Reading the interface of a three-helix minibinder on ribosomal protein uL29

The target is bacterial uL29, a small protein of the large ribosomal subunit. The binder is a 77-residue minibinder built from three helices. No binding has been measured here: the structures, the contacts and every outcome below are computed.

Target, uL29: MKARELQELRQGSSPQDLQEKVQDLKSELFNLRFQLATGQLENPMRIREVKKSIAQIKTILREKELRAFEQ
Binder, starting design: PPLSLEERIERLRRDLEELERIVERAKLSPDLLERAEAIHEIAAEIRENGPPSPQVVSNLSNAARQVIEDWERERAQ

A model of the two together, with the target as the first chain:
């Protein structure tokens, strides 16, 4: 996910919105893995991109949790 | 009648065991290794969260079977 998109998520999305995004990406990842398993996936790079995006959003969720706890 | 979810899971278990044995003992092409890795990752997700449907279990069995059959074809050449 691009840096601009990540900053927008940090500033403008609720934890619920972020959790929904993570779930959508997990669904996409699941489908991409089936495409890879059957030899139908042309660009395996998409799997790596989706995995990275999931990790980035989970980091944002942890950051929001920590800031809420400190306040 | 169509296979029950339990029967589909048992078929999946057998297919995954056969695939794992091949991965451990044979030399798979990079393509087959990549597909086998994807299959194992899907299986891990199903184990953690349950399968979304009985069809997903059968689709994974079919994918594993296809890798096994492709490997058998490669070794026969």
């Amino acid at each position: 996910m691009k840096a601009r998109e990540l900053q927008e998520l940090r500033q403008g999305s609720s934890p619920q919105d972020l959790q929904e995004k993570v779930q959508d990406l997990k669904s996409e990842l699941f489908n991409l893995r089936f495409q890879l398993a059957t030899g139908q996936l042309e660009n395996p790079m998409r799997i790596r991109e989706v995995k990275k995006s999931i990790a980035q959003i989970k980091t944002i969720l942890r950051e929001k949790e920590l800031r809420a706890f400190e306040q | 009648p169509p296979l029950s979810l339990e029967e589909r899971i048992e078929r999946l278990r057998r297919d995954l065991e056969e695939l794992e044995r091949i991965v451990e003992r044979a030399k798979l092409s990079p393509d087959l290794l990549e597909r086998a890795e994807a299959i194992h990752e899907i299986a891990a997700e199903i184990r953690e969260n349950g399968p979304p449907s009985p069809q997903v279990v059968s689709n994974l069995s079919n994918a594993a079977r296809q890798v096994i059959e492709d490997w058998e074809r490669e070794r026969a050449q």

In its modelled pose, the starting design lays helix 2 along the target's helix from Phe30 to Thr38, and helix 3 adds support from the side. Binder Ile42 sits centrally, against target Phe30, Arg33 and Phe34. Binder Glu41 forms a salt bridge with target Arg33, and binder Glu45 rests on Phe30. Binder Glu34, Ala38 and Ile39 cover target Leu36 and Ala37, while the side chain of binder Arg35 hydrogen-bonds to the backbone of Ala37. From helix 3, binder Val56, Asn59 and Leu60 reach target Phe34; Val56 also meets Phe30, as does Pro52 in the preceding loop.

Each round makes edits to the best design so far, called the parent. Try to answer each question before reading on.

1. I'm tempted to drop E41D + Q66I from the panel. Glu41 is in helix 2 and Gln66 in helix 3. Would that mean missing a better binder? Prediction: no, it binds about the same, and the parent stays the starting design. Asp41 keeps the salt bridge and the packing with target Arg33, probably because it carries the same negative charge as glutamate. Gln66 has no steady target contact, and Ile66 only grazes target Thr38. Binder Arg35 gains contact with Gly39, but Pro52 lets go of Phe30 and Val56 of Phe34.

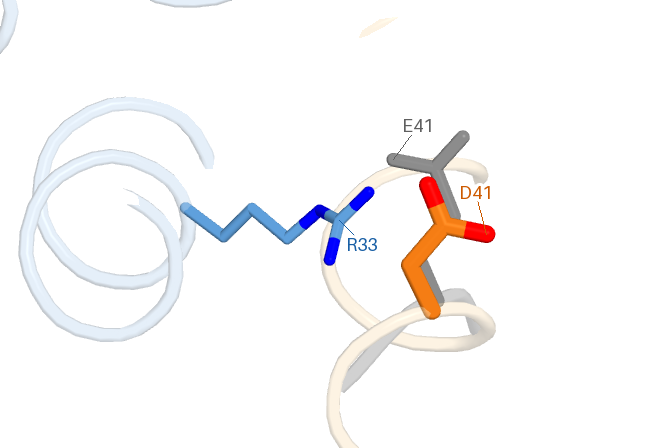
Close-up of E41D, old side chain gray and new one orange, with target Arg33 in blue. Only one of the repeated predictions is pictured each time, with dashes for its possible hydrogen bonds; the text goes by what most predictions agree on, which may be fewer bonds.

2. Statement: E45T + Q66I, in helices 2 and 3, would impair recognition of the target. True? Prediction: not true; recognition improves, and this variant becomes the parent. Thr45 still packs against target Phe30, Ile66 now packs on Thr38, and binder Ile46 gains contact with Phe30. These outweigh the lost contacts of Ala38 with Ala37, Pro52 with Phe30 and Val56 with Phe34. Threonine is uncharged and partly nonpolar, which may suit an aromatic neighbor better than glutamate does. Q66I brought no gain beside E41D, which hints that E45T matters, but the pair was not separated.

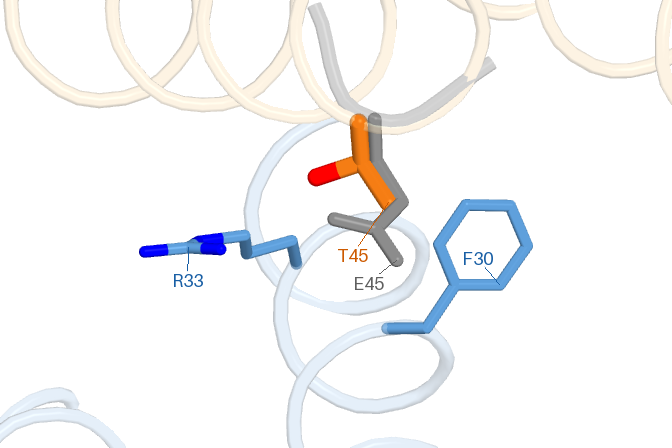
Close-up of E45T, old side chain gray and new one orange, with target Phe30 and Arg33 in blue.

3. True or false: R35L + A38E, both in helix 2, would cost the binder some of its binding to the target. Prediction: true, and the loss is large; the parent stays. In the parent, Arg35 packs on target Leu36 and Ala37 and its side chain hydrogen-bonds to the backbone of Ala37, while Ala38 lies against Arg33 and Leu36. The variant has no reliable modelled pose, so its new contacts cannot be read. Leucine cannot make Arg35's hydrogen bond, and glutamate puts bulk and charge where a small side chain sat; either could be responsible.

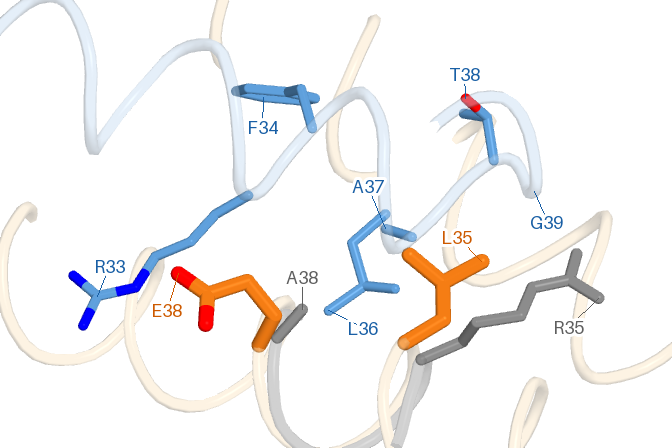
Close-up of R35L and A38E laid onto the parent's pose, new side chains orange, with target Arg33, Phe34, Leu36, Ala37, Thr38 and Gly39 in blue.

4. Does R35K + I42T, again in helix 2, make the binder–target association less stable? Prediction: yes, much less stable, and the parent is kept. Arg35 holds target Ala37 by packing and a hydrogen bond, and Ile42 covers Phe30, Arg33 and Phe34. With both changed, the model no longer places the binder with confidence. Lysine preserves the positive charge, so charge alone may not replace arginine; threonine is also smaller and more polar than isoleucine, which may leave the phenylalanines poorly covered. The two effects cannot be told apart.

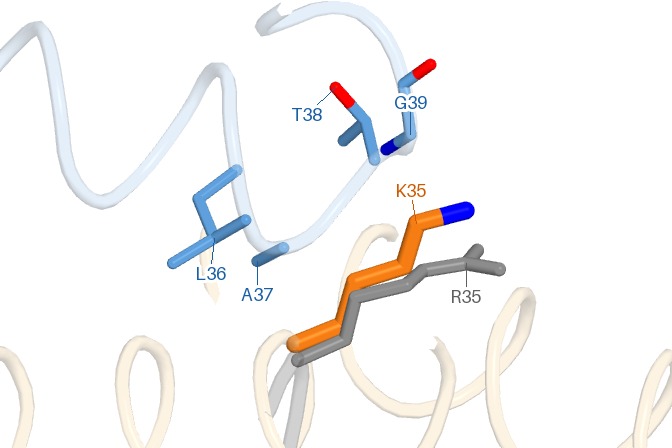
Close-up of R35K laid onto the parent's pose, old side chain gray and new one orange, with target Leu36, Ala37, Thr38 and Gly39 in blue.

5. For binding to the target, is the E41D + A63N variant, edited in helices 2 and 3, an upgrade or a downgrade? Prediction: a downgrade, and a severe one; the parent is unchanged. Glu41 pairs with target Arg33, and Ala63 lightly touches Ala37 and Thr38, but the variant's pose is too uncertain to show what replaces these contacts. E41D was harmless in round 1, so suspicion falls on A63N, whose larger, polar side chain may not suit this spot. The parent has changed since then, so this remains an inference.

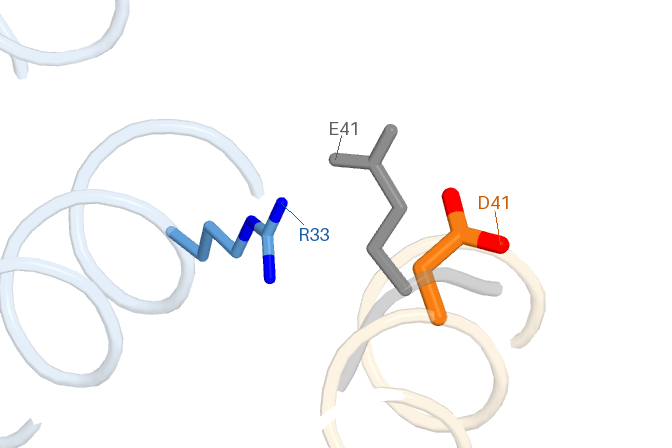
Close-up of E41D, old side chain gray and new one orange, with target Arg33 in blue.

6. I'm tempted to drop E41L + L60Y from the panel; the sites are in helices 2 and 3. Would that mean missing a better binder? Prediction: no, drop it; binding declines steeply and the parent stands. Glu41 gives the parent its salt bridge to target Arg33, and Leu60 packs on Phe34. The variant yields no dependable pose. Leucine has no charge to offer Arg33, a likely part of the loss, though the bulkier Tyr60 may contribute as well.

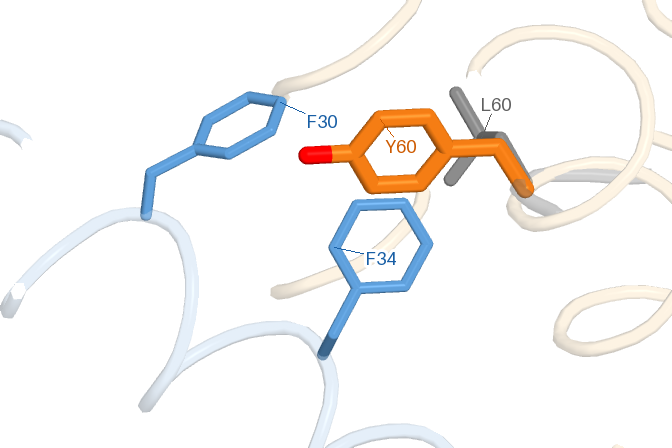
Close-up of L60Y laid onto the parent's pose, old side chain gray and new one orange, with target Phe30 and Phe34 in blue.

7. Statement: A38P + N59G, in helices 2 and 3, would impair recognition of the target. True? Prediction: true, recognition is badly impaired, and the parent remains. Ala38 packs on target Arg33 and Leu36, and Asn59 on Phe34; neither contact can be traced in the variant, whose placement is unreliable. Proline tends to break helices and glycine tends to loosen them, so the likely harm is to the binder's own shape. Which edit does more is unresolved.

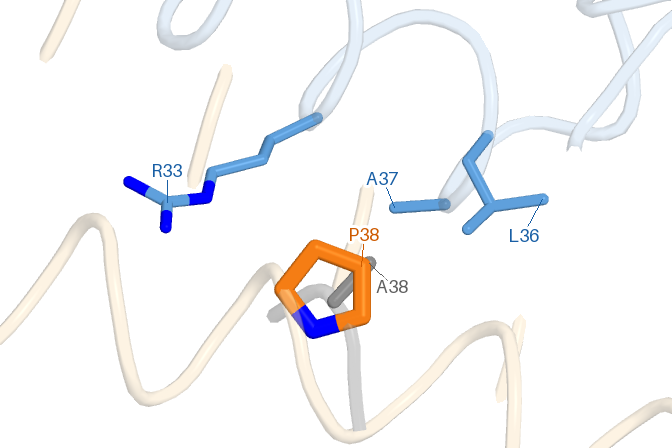
Close-up of A38P, old side chain gray and new one orange, with target Arg33, Leu36 and Ala37 in blue.

8. True or false: A38G + E41L, both in helix 2, would cost the binder some of its binding to the target. Prediction: true, a great deal of binding is lost, and the parent carries on. The parent's Ala38 touches target Arg33 and Leu36, and its Glu41 pairs with Arg33. No trustworthy arrangement emerges for the variant. Losing the negative charge opposite Arg33 is a plausible cause, as it was in round 6, but Gly38 also removes a small nonpolar contact.

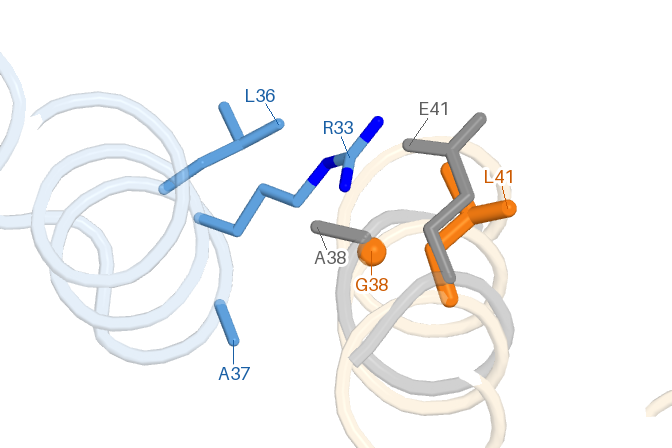
Close-up of A38G and E41L, old side chains gray and new ones orange, with target Arg33, Leu36 and Ala37 in blue.

9. Does I42V + I46P, in helix 2, make the binder–target association less stable? Prediction: yes, far less stable, so the parent does not change. Ile42 covers target Phe30, Arg33 and Phe34, and Ile46 packs on Phe30. The variant's position on the target is not modelled with confidence. Proline within a helix is the more obvious suspect, while valine is only slightly smaller than isoleucine; still, the edits were made together.

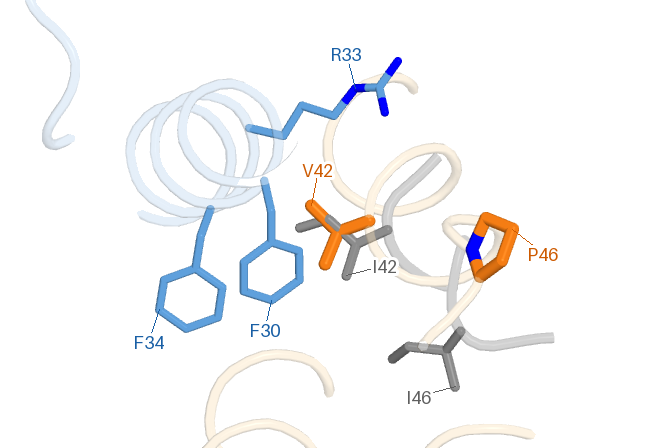
Close-up of I42V and I46P, old side chains gray and new ones orange, with target Phe30, Arg33 and Phe34 in blue.

10. For binding to the target, is the T45K + L60F variant, edited in helices 2 and 3, an upgrade or a downgrade? Prediction: a downgrade, by a wide margin; the parent holds. Thr45 packs on target Phe30 and Leu60 on Phe34, and the variant has no clear pose in which to follow them. Lysine is long and charged where a small, uncharged side chain had been, and phenylalanine is bulkier than leucine. Either may disturb the fit.

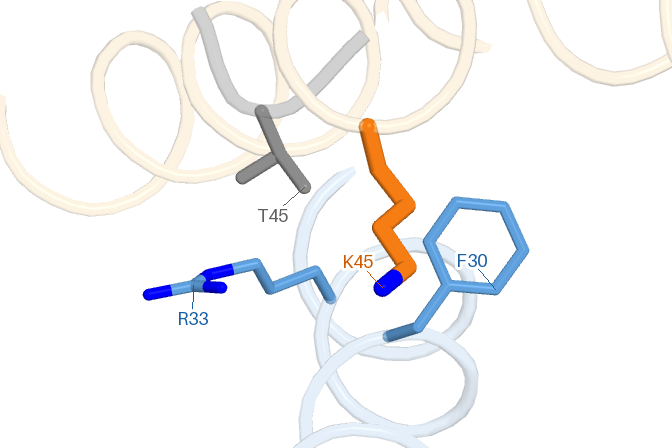
Close-up of T45K, old side chain gray and new one orange, with target Phe30 and Arg33 in blue.

11. I'm tempted to drop E34D + I46V, in helix 2, from the panel. Would that mean missing a better binder? Prediction: no, it binds about the same, and the parent is retained. Asp34 makes only slight contact with target Leu36, where Glu34 packed more fully. Val46 still packs on Phe30, as Ile46 did. Valine is also nonpolar, which probably explains why that contact survives.

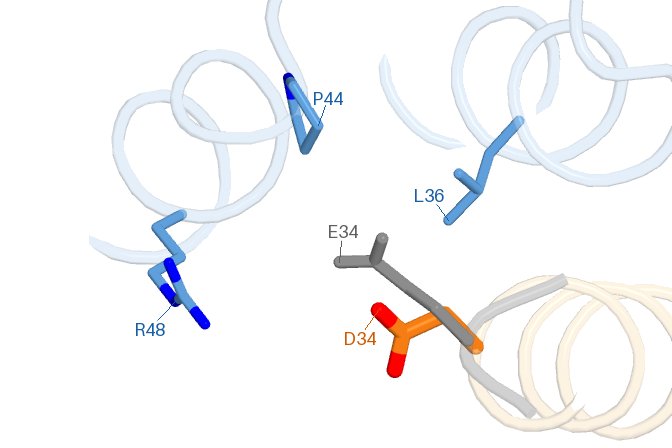
Close-up of E34D, old side chain gray and new one orange, with target Leu36, Pro44 and Arg48 in blue.

12. Statement: R35V + A63G, in helices 2 and 3, would impair recognition of the target. True? Prediction: true, recognition is strongly impaired, and the parent is not replaced. Arg35 packs on target Leu36 and Ala37 and hydrogen-bonds to the backbone of Ala37; Ala63 brushes Ala37 and Thr38. The variant's pose cannot be relied on. Valine's side chain cannot form a hydrogen bond, a likely reason for some of the loss, though A63G may add to it.

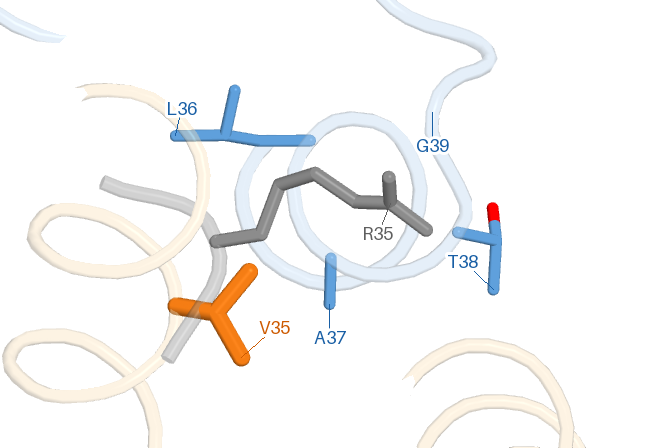
Close-up of R35V laid onto the parent's pose, old side chain gray and new one orange, with target Leu36, Ala37, Thr38 and Gly39 in blue.

13. True or false: L60I + A63M, both in helix 3, would cost the binder some of its binding to the target. Prediction: true, the cost is heavy, and the parent stays put. Leu60 packs on target Phe34, and Ala63 lightly touches Ala37 and Thr38. The variant does not settle into a convincing pose. Isoleucine is as nonpolar as leucine but differently shaped, and methionine is much larger than alanine, so a poor fit seems likelier than a loss of greasy character.

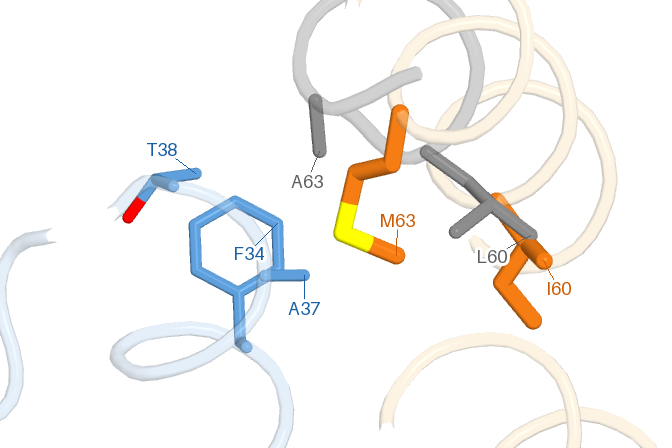
Close-up of L60I and A63M, old side chains gray and new ones orange, with target Phe34, Ala37 and Thr38 in blue.

14. Does E41I + T45S, in helix 2, make the binder–target association less stable? Prediction: yes, much less stable; the parent is kept. Here the contacts can be read. Ile41 still packs on target Arg33, but the salt bridge is gone. Ser45 only grazes Phe30, and binder Ile46 loses its contact with Phe30. The missing charge pair is a likely contributor, alongside serine's smaller nonpolar surface.

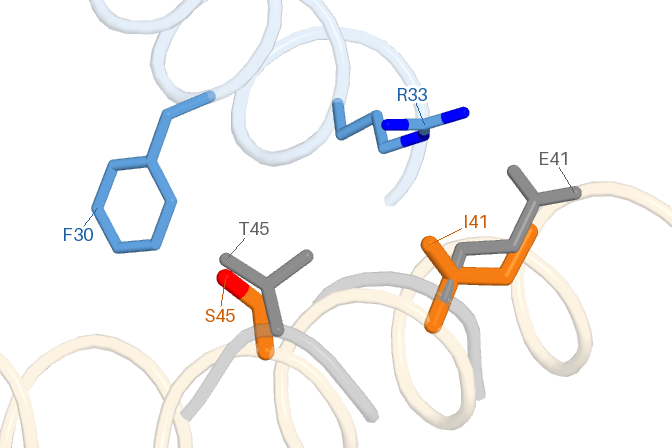
Close-up of E41I and T45S, old side chains gray and new ones orange, with target Phe30 and Arg33 in blue.

15. For binding to the target, is the D31Y + E34L variant, edited in helix 2, an upgrade or a downgrade? Prediction: an upgrade, and it becomes the new parent. Asp31 has no steady target contact, whereas the side chain of Tyr31 hydrogen-bonds to the backbone of target Leu41. Leu34 touches Leu36 only lightly, less than Glu34 did. The new hydrogen bond is therefore the likelier source of the gain, though the edits were not tested apart.

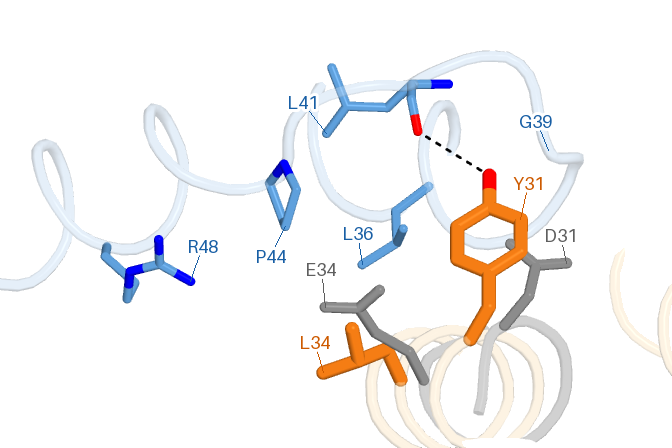
Close-up of D31Y and E34L, old side chains gray and new ones orange, with target Leu36, Gly39, Leu41, Pro44 and Arg48 in blue.

16. I'm tempted to drop L60Y + A63V, in helix 3, from the panel. Would that mean missing a better binder? Prediction: no, drop it; binding falls sharply, and the parent is still the round 15 design. Leu60 packs on target Phe34, and Ala63 brushes Ala37 and Thr38, but the variant gives no secure pose to compare. Both replacements are bulkier, so crowding is a reasonable inference.

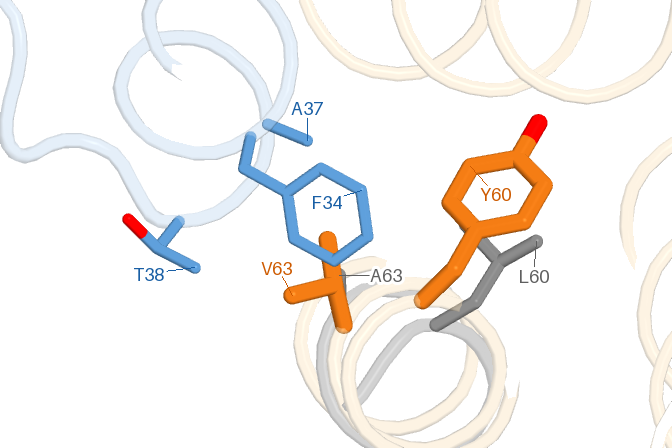
Close-up of L60Y and A63V, old side chains gray and new ones orange, with target Phe34, Ala37 and Thr38 in blue.

17. Statement: E24R + V56D, in helices 1 and 3, would impair recognition of the target. True? Prediction: not true; recognition stays steady, and the parent is unchanged. Residue 24 has no steady target contact before or after the edit. Val56 only skims target Phe30 and Phe34, while Asp56 packs on Phe30 alone. The position seems to lie at the margin of the interface, where a change of polarity has little effect.

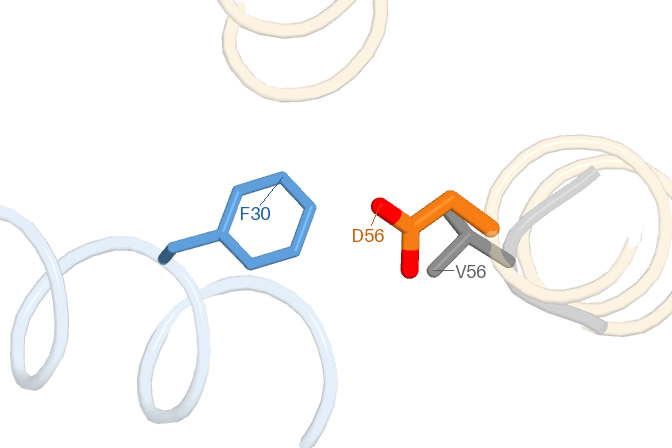
Close-up of V56D, old side chain gray and new one orange, with target Phe30 in blue.

18. True or false: P1S + E69A, in the first loop and helix 3, would cost the binder some of its binding to the target. Prediction: false; binding is retained at about the same level, and the parent stands. Neither position has a steady target contact before or after the edits, which fits the flat result.

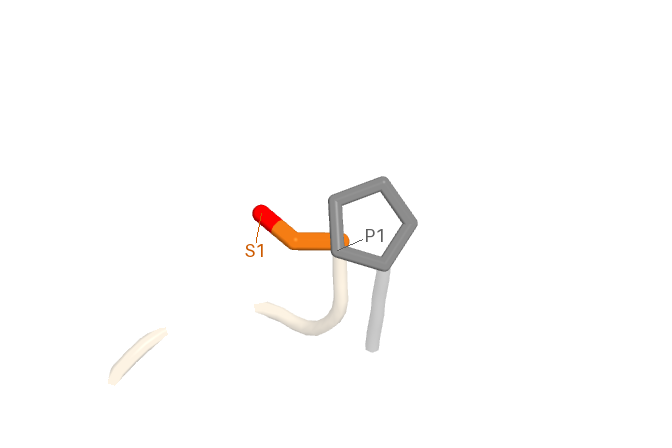
Close-up of P1S, old side chain gray and new one orange, with no target residue close enough to be drawn.

The best design overall is the round 15 variant, which carries D31Y, E34L, E45T and Q66I. It is predicted to bind far better than the starting design.

Binder, final design: PPLSLEERIERLRRDLEELERIVERAKLSPYLLLRAEAIHEIAATIRENGPPSPQVVSNLSNAARIVIEDWERERAQ

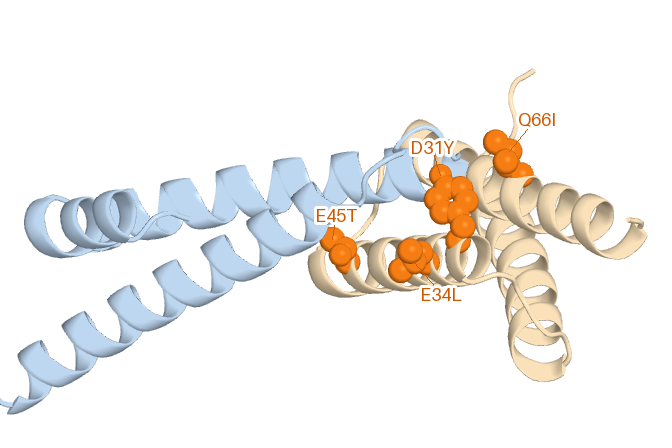
The whole final complex, target pale blue and binder pale orange, with the side chains that differ from the start shown as orange spheres.

What this target wants from a binder, as far as the predictions show, is a helix that combines nonpolar cover with a few well-placed polar contacts. Opposite target Arg33, they favor an acid at position 41: aspartate was neutral in one pairing, while leucine and isoleucine appeared only in failures. Position 35 favors arginine, which both packs and hydrogen-bonds at Ala37; lysine, leucine and valine all came with large losses.

Around target Phe30 and Phe34, the predictions favor isoleucine at 42 and leucine at 60. At 46, isoleucine or valine serves, but proline is a risk. Threonine at 45 belongs to an improving pair, whereas lysine and serine sat in losing ones. Alanine looks best at 38 and 63, where every replacement tried, larger or smaller, accompanied a steep decline. At the edges, tyrosine at 31 and isoleucine at 66 add contacts to Leu41 and Thr38, each as part of an improving pair. Positions 1, 24, 56 and 69 appear tolerant.

The things to avoid are removing the charge opposite Arg33, giving up Arg35, placing proline or glycine in the contacting helices, and resizing the snug positions on helix 3. Most of these lessons come from paired edits, so they are leads to test one at a time.